# Minibinder variants against a Streptomyces TlpA family protein

The target is a TlpA family protein disulfide reductase from Streptomyces.

Target sequence: MDDARRPGPLKSFASADRPAMPELAGKRGDGDGRVSLKELRGKVVVVNAWASWCAPCRAEAPGLSRVHEELQAKGRRVVGANANVPVEAARAFEKDAALVYPGLHNPQGRQLLRLPKSVVSTVGHPVTLIVDPEVRIAAARIGAIGEAELKKLVTPLLPV

Starting binder sequence: DIYEDEEILDRVEFILDGKTIIIELTTITFYDDDDDDEEFLVLEVLEVDENGNRIKTYYWLDDN

In silico complex, binder last:
Amino acid sequence: MDDARRPGPLKSFASADRPAMPELAGKRGDGDGRVSLKELRGKVVVVNAWASWCAPCRAEAPGLSRVHEELQAKGRRVVGANANVPVEAARAFEKDAALVYPGLHNPQGRQLLRLPKSVVSTVGHPVTLIVDPEVRIAAARIGAIGEAELKKLVTPLLPV
Amino acid sequence: DIYEDEEILDRVEFILDGKTIIIELTTITFYDDDDDDEEFLVLEVLEVDENGNRIKTYYWLDDN
Repeated sequence: MDDARRPGPLKSFASADRPAMPELAGKRGDGDGRVSLKELRGKVVVVNAWASWCAPCRAEAPGLSRVHEELQAKGRRVVGANANVPVEAARAFEKDAALVYPGLHNPQGRQLLRLPKSVVSTVGHPVTLIVDPEVRIAAARIGAIGEAELKKLVTPLLPV
Repeated sequence: DIYEDEEILDRVEFILDGKTIIIELTTITFYDDDDDDEEFLVLEVLEVDENGNRIKTYYWLDDN
């Protein structure tokens, strides 16, 4: 229990070494339609994998919302990848936490198994992935991520 | 669209230090319109504490 709150490893990749981000897609948690990471090519995307039953996920959500609001300028966004079954639990959490960024439904977190093993050694929640405009993984944080750390990871990827 | 299929090959459940631990040996297969099928052999470890908080972790068992 105590270790669930400690941040896990951070991996960062220089531009020449970034592995491809696999497609990640699912139904929107907040309504109709779907979200697809391939369709966000050209943008810097913060992918946050979360579930309503995950206490560190609940703790990091306000900071992610603040970063999303600051990033809504062209070319940037946060996307949640939600592991809940059923999806109604994800919708309830999104409403209660007033999340401001779109989410895709990824039941049980299973699409994350497609991540390269060079990025994460296990698949769990939370994990935050910084995806560059070429849909490659620039950084991965296992465990909760703070607002200041997130900004440090995203800022170098923004257009000048 | 991505479709997934799972087959649970084995499962154990026990209590350790007041937590419920469920471990499943599972194959998970993805079918993607744009890519070839991918199959993973994993241990799926679910830990549920006395308050209902959960930690779910997948461990890849294949190196290929």

All structures and binding outcomes here are computed predictions, and none comes from an experiment.

## W60V

Binder W60, on strand 4, lies against target L113, K117, V120, S121, T122 and V123, and hydrogen bonds to the L113 backbone. Replacing it with valine is predicted to impair binding severely. The variant cannot be placed on the target with confidence, probably because valine is too small to cover this patch and has no side-chain hydrogen bond donor. The starting design remains the current lead.

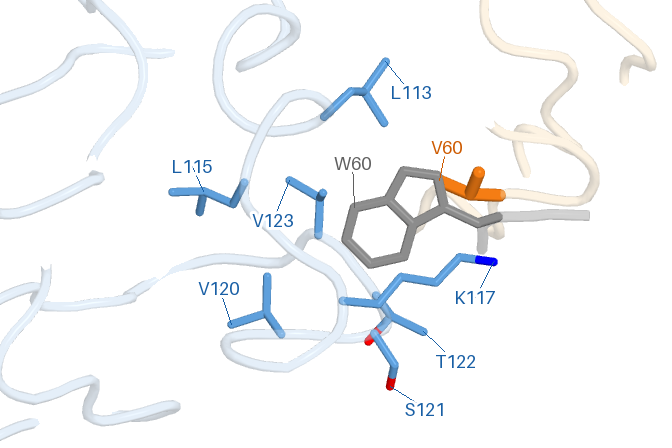
W60V, with the old side chain in gray, the new one in orange and target residues, including L113, K117 and V123, in blue. The close-ups each come from a single predicted structure, whose polar contacts are dashed; the discussion ignores those that don't recur across predictions.

## E44T

On strand 3, binder E44 forms a salt bridge with target R110. With threonine here, predicted binding is impaired and the mutation is dropped. No reliable complex emerges, so the new contacts are unknown. A short, neutral side chain cannot replace the charge pair, which likely helps position the binder.

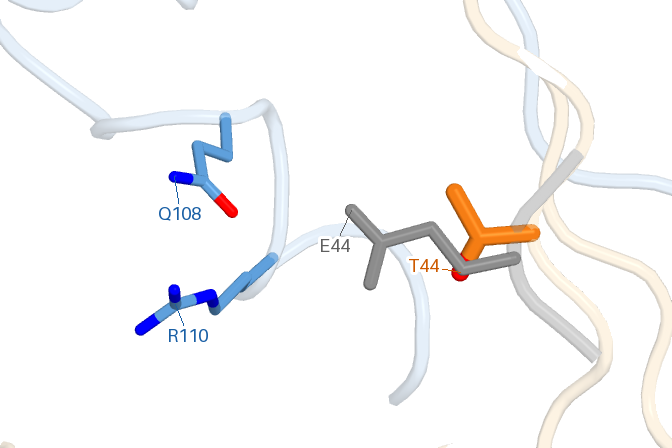
E44T with target Q108 and R110.

## E38W

This variant puts tryptophan in place of binder E38, a strand 3 residue that pairs with the positive charge of target R114. The mutation is predicted to impair binding greatly and is not kept. The binder no longer has a well-defined position on the target. The lost charge, the added bulk or both could be responsible.

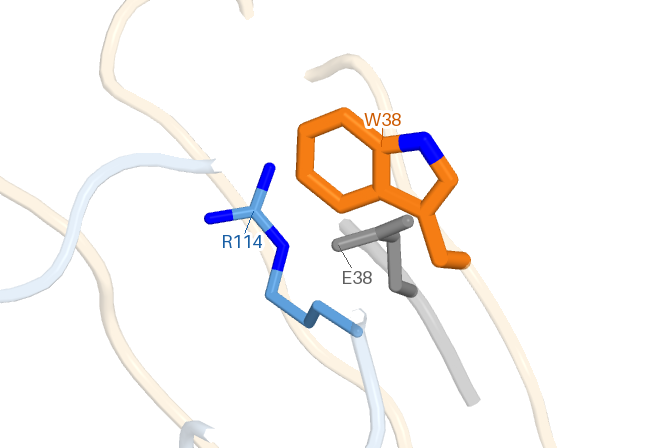
E38W with target R114.

## K19I

Binder K19, here changed to isoleucine, sits on strand 2 and makes no consistent contact with the target. Predicted binding is essentially unchanged, and the current lead stands. Isoleucine also stays out of the interface, which probably explains why removing this charge matters so little.

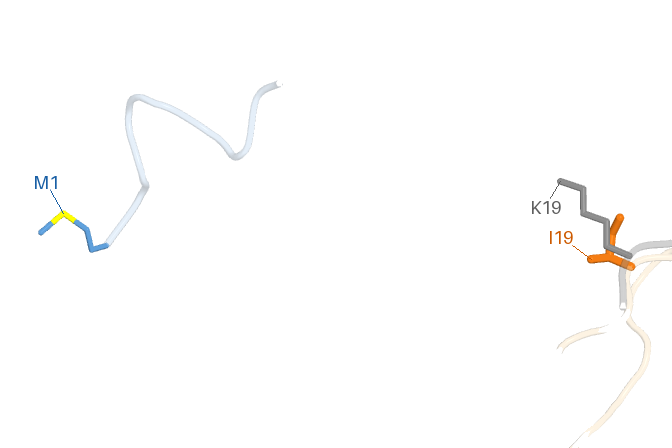
K19I with target M1.

## R54K

Binder R54, on strand 4, rests against target W53, and their backbones share a hydrogen bond. A change to lysine is predicted to leave binding about the same and is not carried forward. Both contacts persist, suggesting that another long, flexible, positive side chain can stand in for arginine.

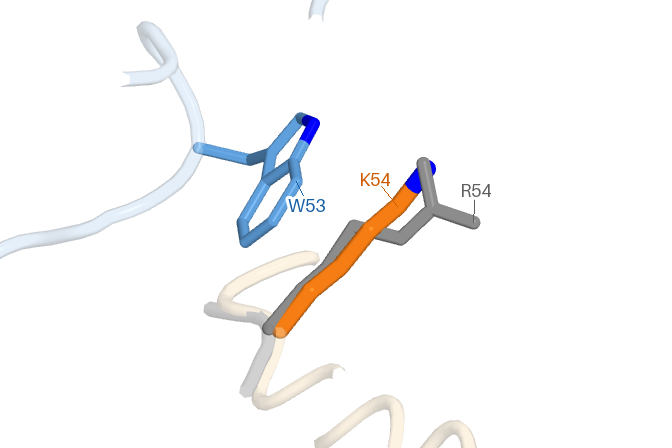
R54K with target W53.

## I55F

Phenylalanine replaces binder I55, a strand 4 residue with no steady target partner in the current lead. The mutation has little predicted effect on binding and is set aside. The ring finds no partner either, so its extra surface apparently goes unused. Elsewhere, the salt bridge from binder D1 to target R34 disappears at no evident cost.

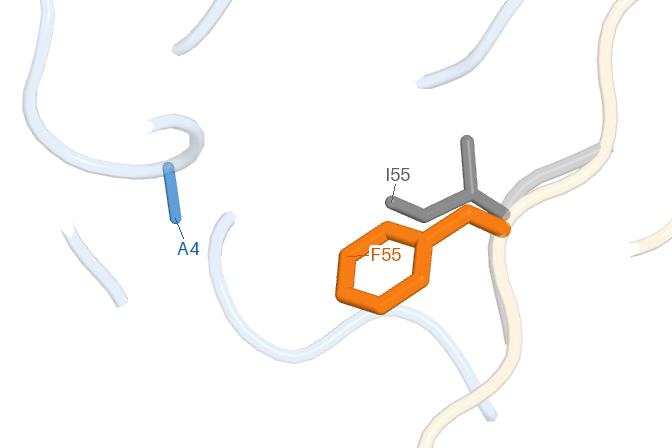
I55F with target A4.

## Y58F

Binder Y58, on strand 4, hydrogen bonds to target R110 and the Q108 backbone. It also lies against target L113 and V123 and pairs with V123 backbone to backbone. Removing its hydroxyl by mutation to phenylalanine is predicted to impair binding, so tyrosine stays.

The new ring touches target Q108, R110, L113 and V123, and the backbone pairing survives. However, the hydrogen bonds to Q108 and R110 are gone, as is the contact between binder T57 and target T122. The hydroxyl appears to supply something that ring packing alone cannot.

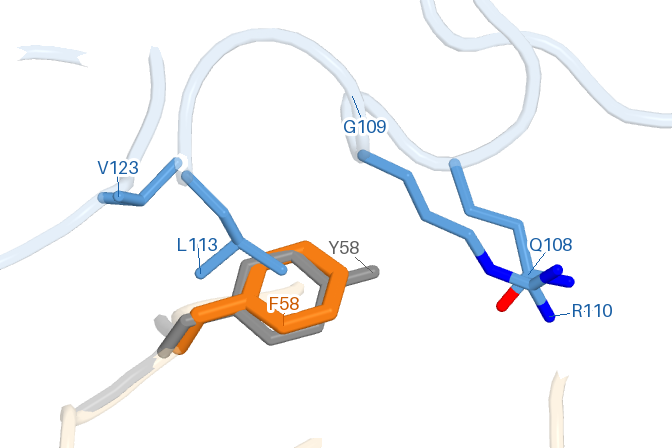
Y58F with target Q108, G109, R110, L113 and V123.

## D32N

Binder D32, on strand 2, makes a salt bridge with target R114, and asparagine is its neutral counterpart. Predicted binding holds level after this swap, which is not adopted. N32 hydrogen bonds to R114, while binder I2 gains a contact with target Q111. The charge at position 32 seems dispensable, perhaps because binder E38 also pairs with R114.

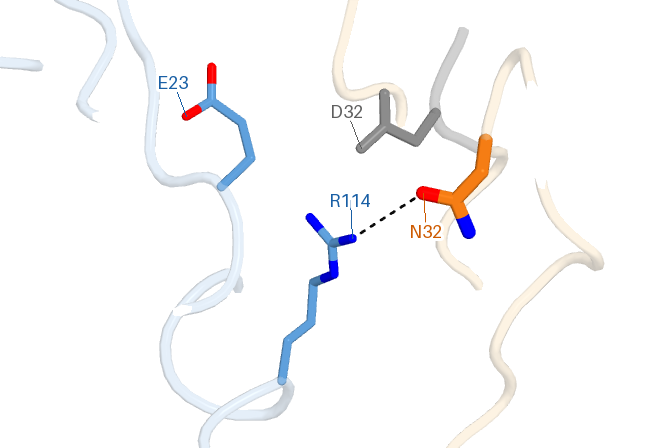
D32N with target E23 and R114.

## E4D

On strand 1, binder E4 lies against target R110. Shortening it to aspartate is predicted to impair binding, and the current lead is retained. D4 keeps the contact and even adds a salt bridge to R110, but binder Y58 loses its hydrogen bond to that arginine. The shorter acid may draw R110 away from the tyrosine, so that the new charge pair costs more than it brings.

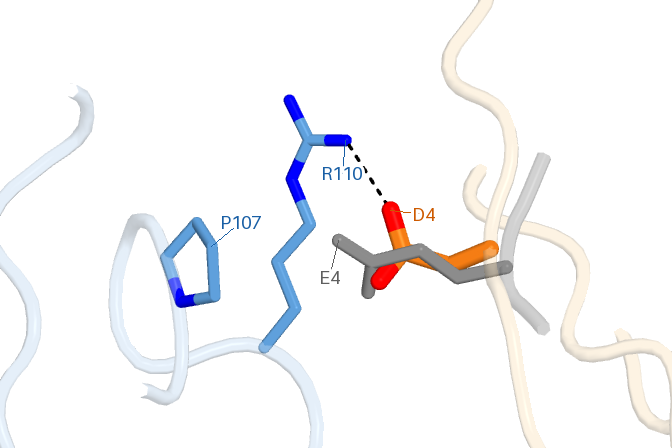
E4D with target P107 and R110.

## W60E

Glutamate replaces binder W60, whose ring covers target L113, K117 and V120 through V123. Predicted binding is sharply impaired, and the variant is discarded. It yields no dependable bound structure. Although an acid could in principle pair with K117, it is probably a poor substitute for a broad ring among leucine and valine side chains.

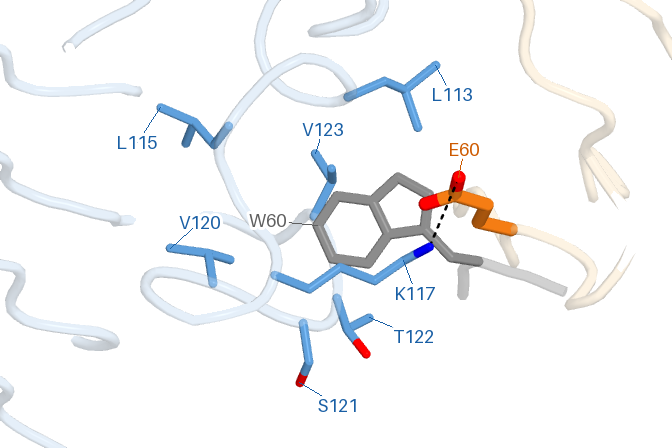
W60E with target residues including L113, K117, V120 and V123.

## F30L

Binder F30, on strand 2, sits against target R110, Q111 and R114, all in one helix. Leucine at this position is predicted to improve binding, and the F30L variant becomes the current lead.

L30 touches R110 and R114 but not Q111, which now meets binder I2. Target R110 gains a salt bridge with binder E4 and packing from binder Y58, while losing packing from binder E6. Binder V42 also loses contact with target L113. The smaller side chain may let its neighbors settle more favorably around R110, though no single contact clearly explains the gain.

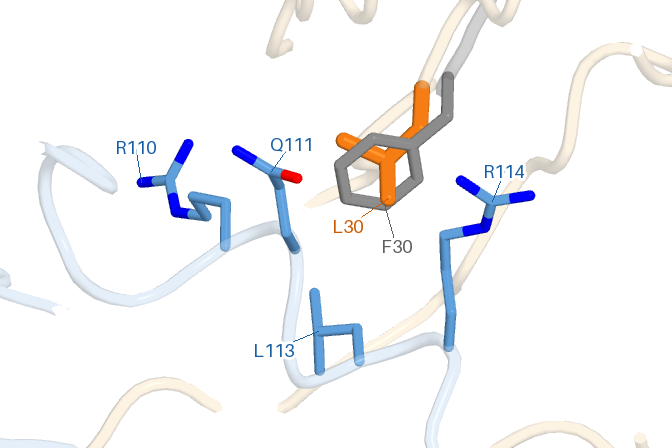
F30L with target R110, Q111, L113 and R114.

## W60S

In the current lead, binder W60 still spans the target patch from L113 to V123 and bonds to the L113 backbone. Mutation to serine is predicted to impair binding heavily, so tryptophan is kept. As with valine and glutamate, the binder's placement becomes uncertain. Hydrophobic, acidic and small polar replacements all fare badly, which points to a need for the size and shape of the indole ring, and possibly its hydrogen bond.

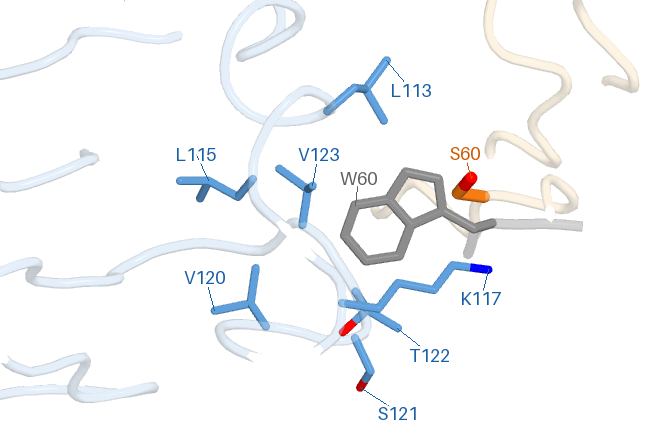
W60S with target residues including L113, K117, S121 and T122.

## R54I

Isoleucine takes the place of binder R54, which meets target W53 through packing and a backbone hydrogen bond. This mutation is predicted to impair binding and goes no further. I54 still touches W53, and binder E38 gains packing against target R114, but the backbone bond is lost. Since lysine preserves that bond, the branched, uncharged isoleucine may shift the strand out of position.

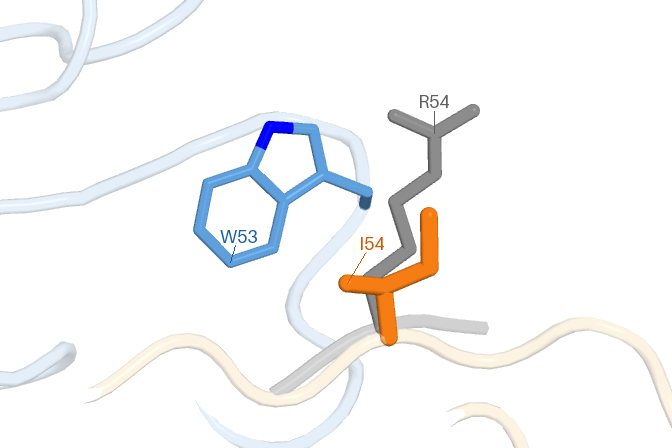
R54I with target W53.

## D32P

Here proline replaces binder D32, a salt bridge partner of target R114. Binding is predicted to be much as before, leaving the current lead in place. Proline rests against R114 without any charge pairing. Together with D32N, this suggests that the position accepts several ways of meeting the arginine.

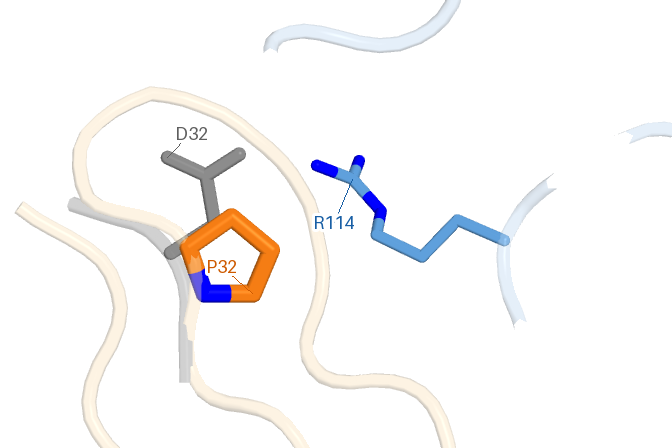
D32P with target R114.

## I55M

In the current lead, binder I55 touches target A4. Methionine makes no appreciable difference to predicted binding and is not taken up. It only grazes target W53, while binder D32 picks up packing against target R114. As with phenylalanine, the side chain at position 55 seems to contribute little.

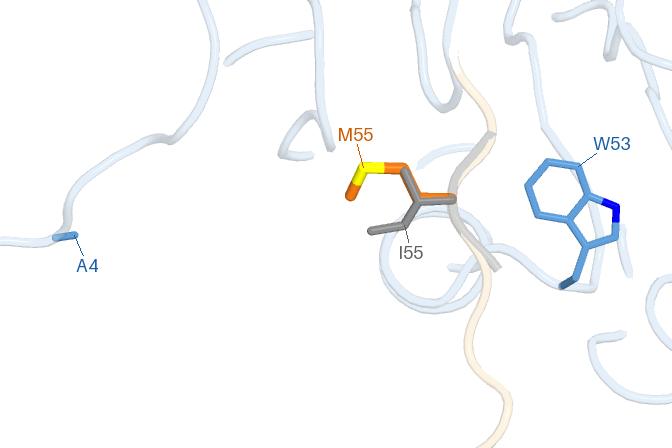
I55M with target A4 and W53.

## K56L

Binder K56, on strand 4, lies against target W53 and hydrogen bonds to target Q108, with its positive charge near that of target R110. Changing it to leucine is predicted to improve binding, and the mutation joins F30L in the current lead.

L56 nestles against both W53 and Q108. Elsewhere, binder D32 adds packing against target R114, and binder V42 regains its contact with target L113. Leucine likely removes the repulsion from R110 while keeping a nonpolar surface against W53, which appears to outweigh the lost hydrogen bond.

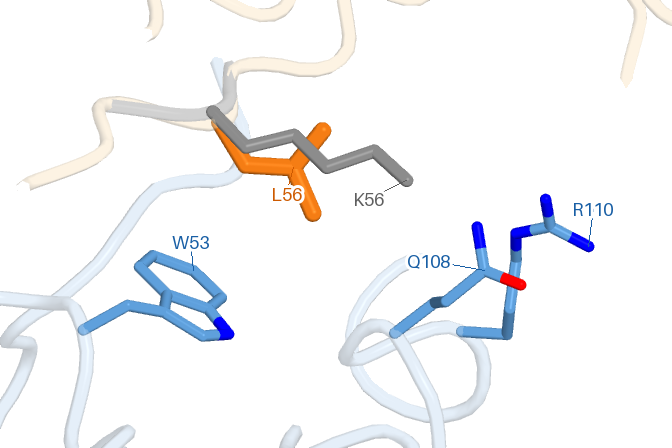
K56L with target W53, Q108 and R110.

## F30L/K56L

The best design overall is F30L/K56L. Together the two mutations are predicted to improve binding greatly over the starting design, although confidence in the modelled interface is only moderate.

Final binder sequence: DIYEDEEILDRVEFILDGKTIIIELTTITLYDDDDDDEEFLVLEVLEVDENGNRILTYYWLDDN

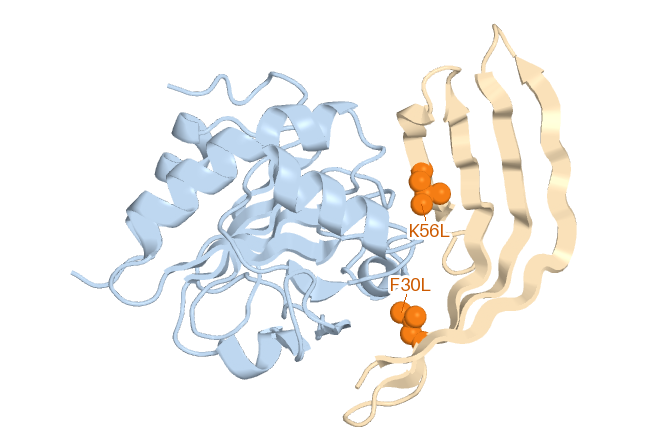
The whole final complex, with the target in pale blue, the binder in pale orange and the F30L/K56L side chains as orange spheres.

## What this target wants from a binder

The predictions favor a binder whose strand 4 makes backbone hydrogen bonds to target W53 and V123 and carries two aromatic anchors. Binder W60 covers the patch formed by target L113, K117 and V120 through V123. Binder Y58 adds ring packing and hydroxyl bonds to target Q108 and R110. At binder position 54, arginine or lysine is compatible with the backbone bond to W53.

Around target R110 and R114, the predictions favor glutamates at binder positions 4, 38 and 44, with leucine preferred over phenylalanine at 30 and over lysine at 56. Binder positions 19, 32 and 55 tolerate the replacements tried.

The changes to avoid, on these predictions, are shrinking binder W60, removing the Y58 hydroxyl, putting isoleucine at 54, shortening E4 and giving up the acids at 38 and 44. A positive side chain close to target R110 also appears unfavorable.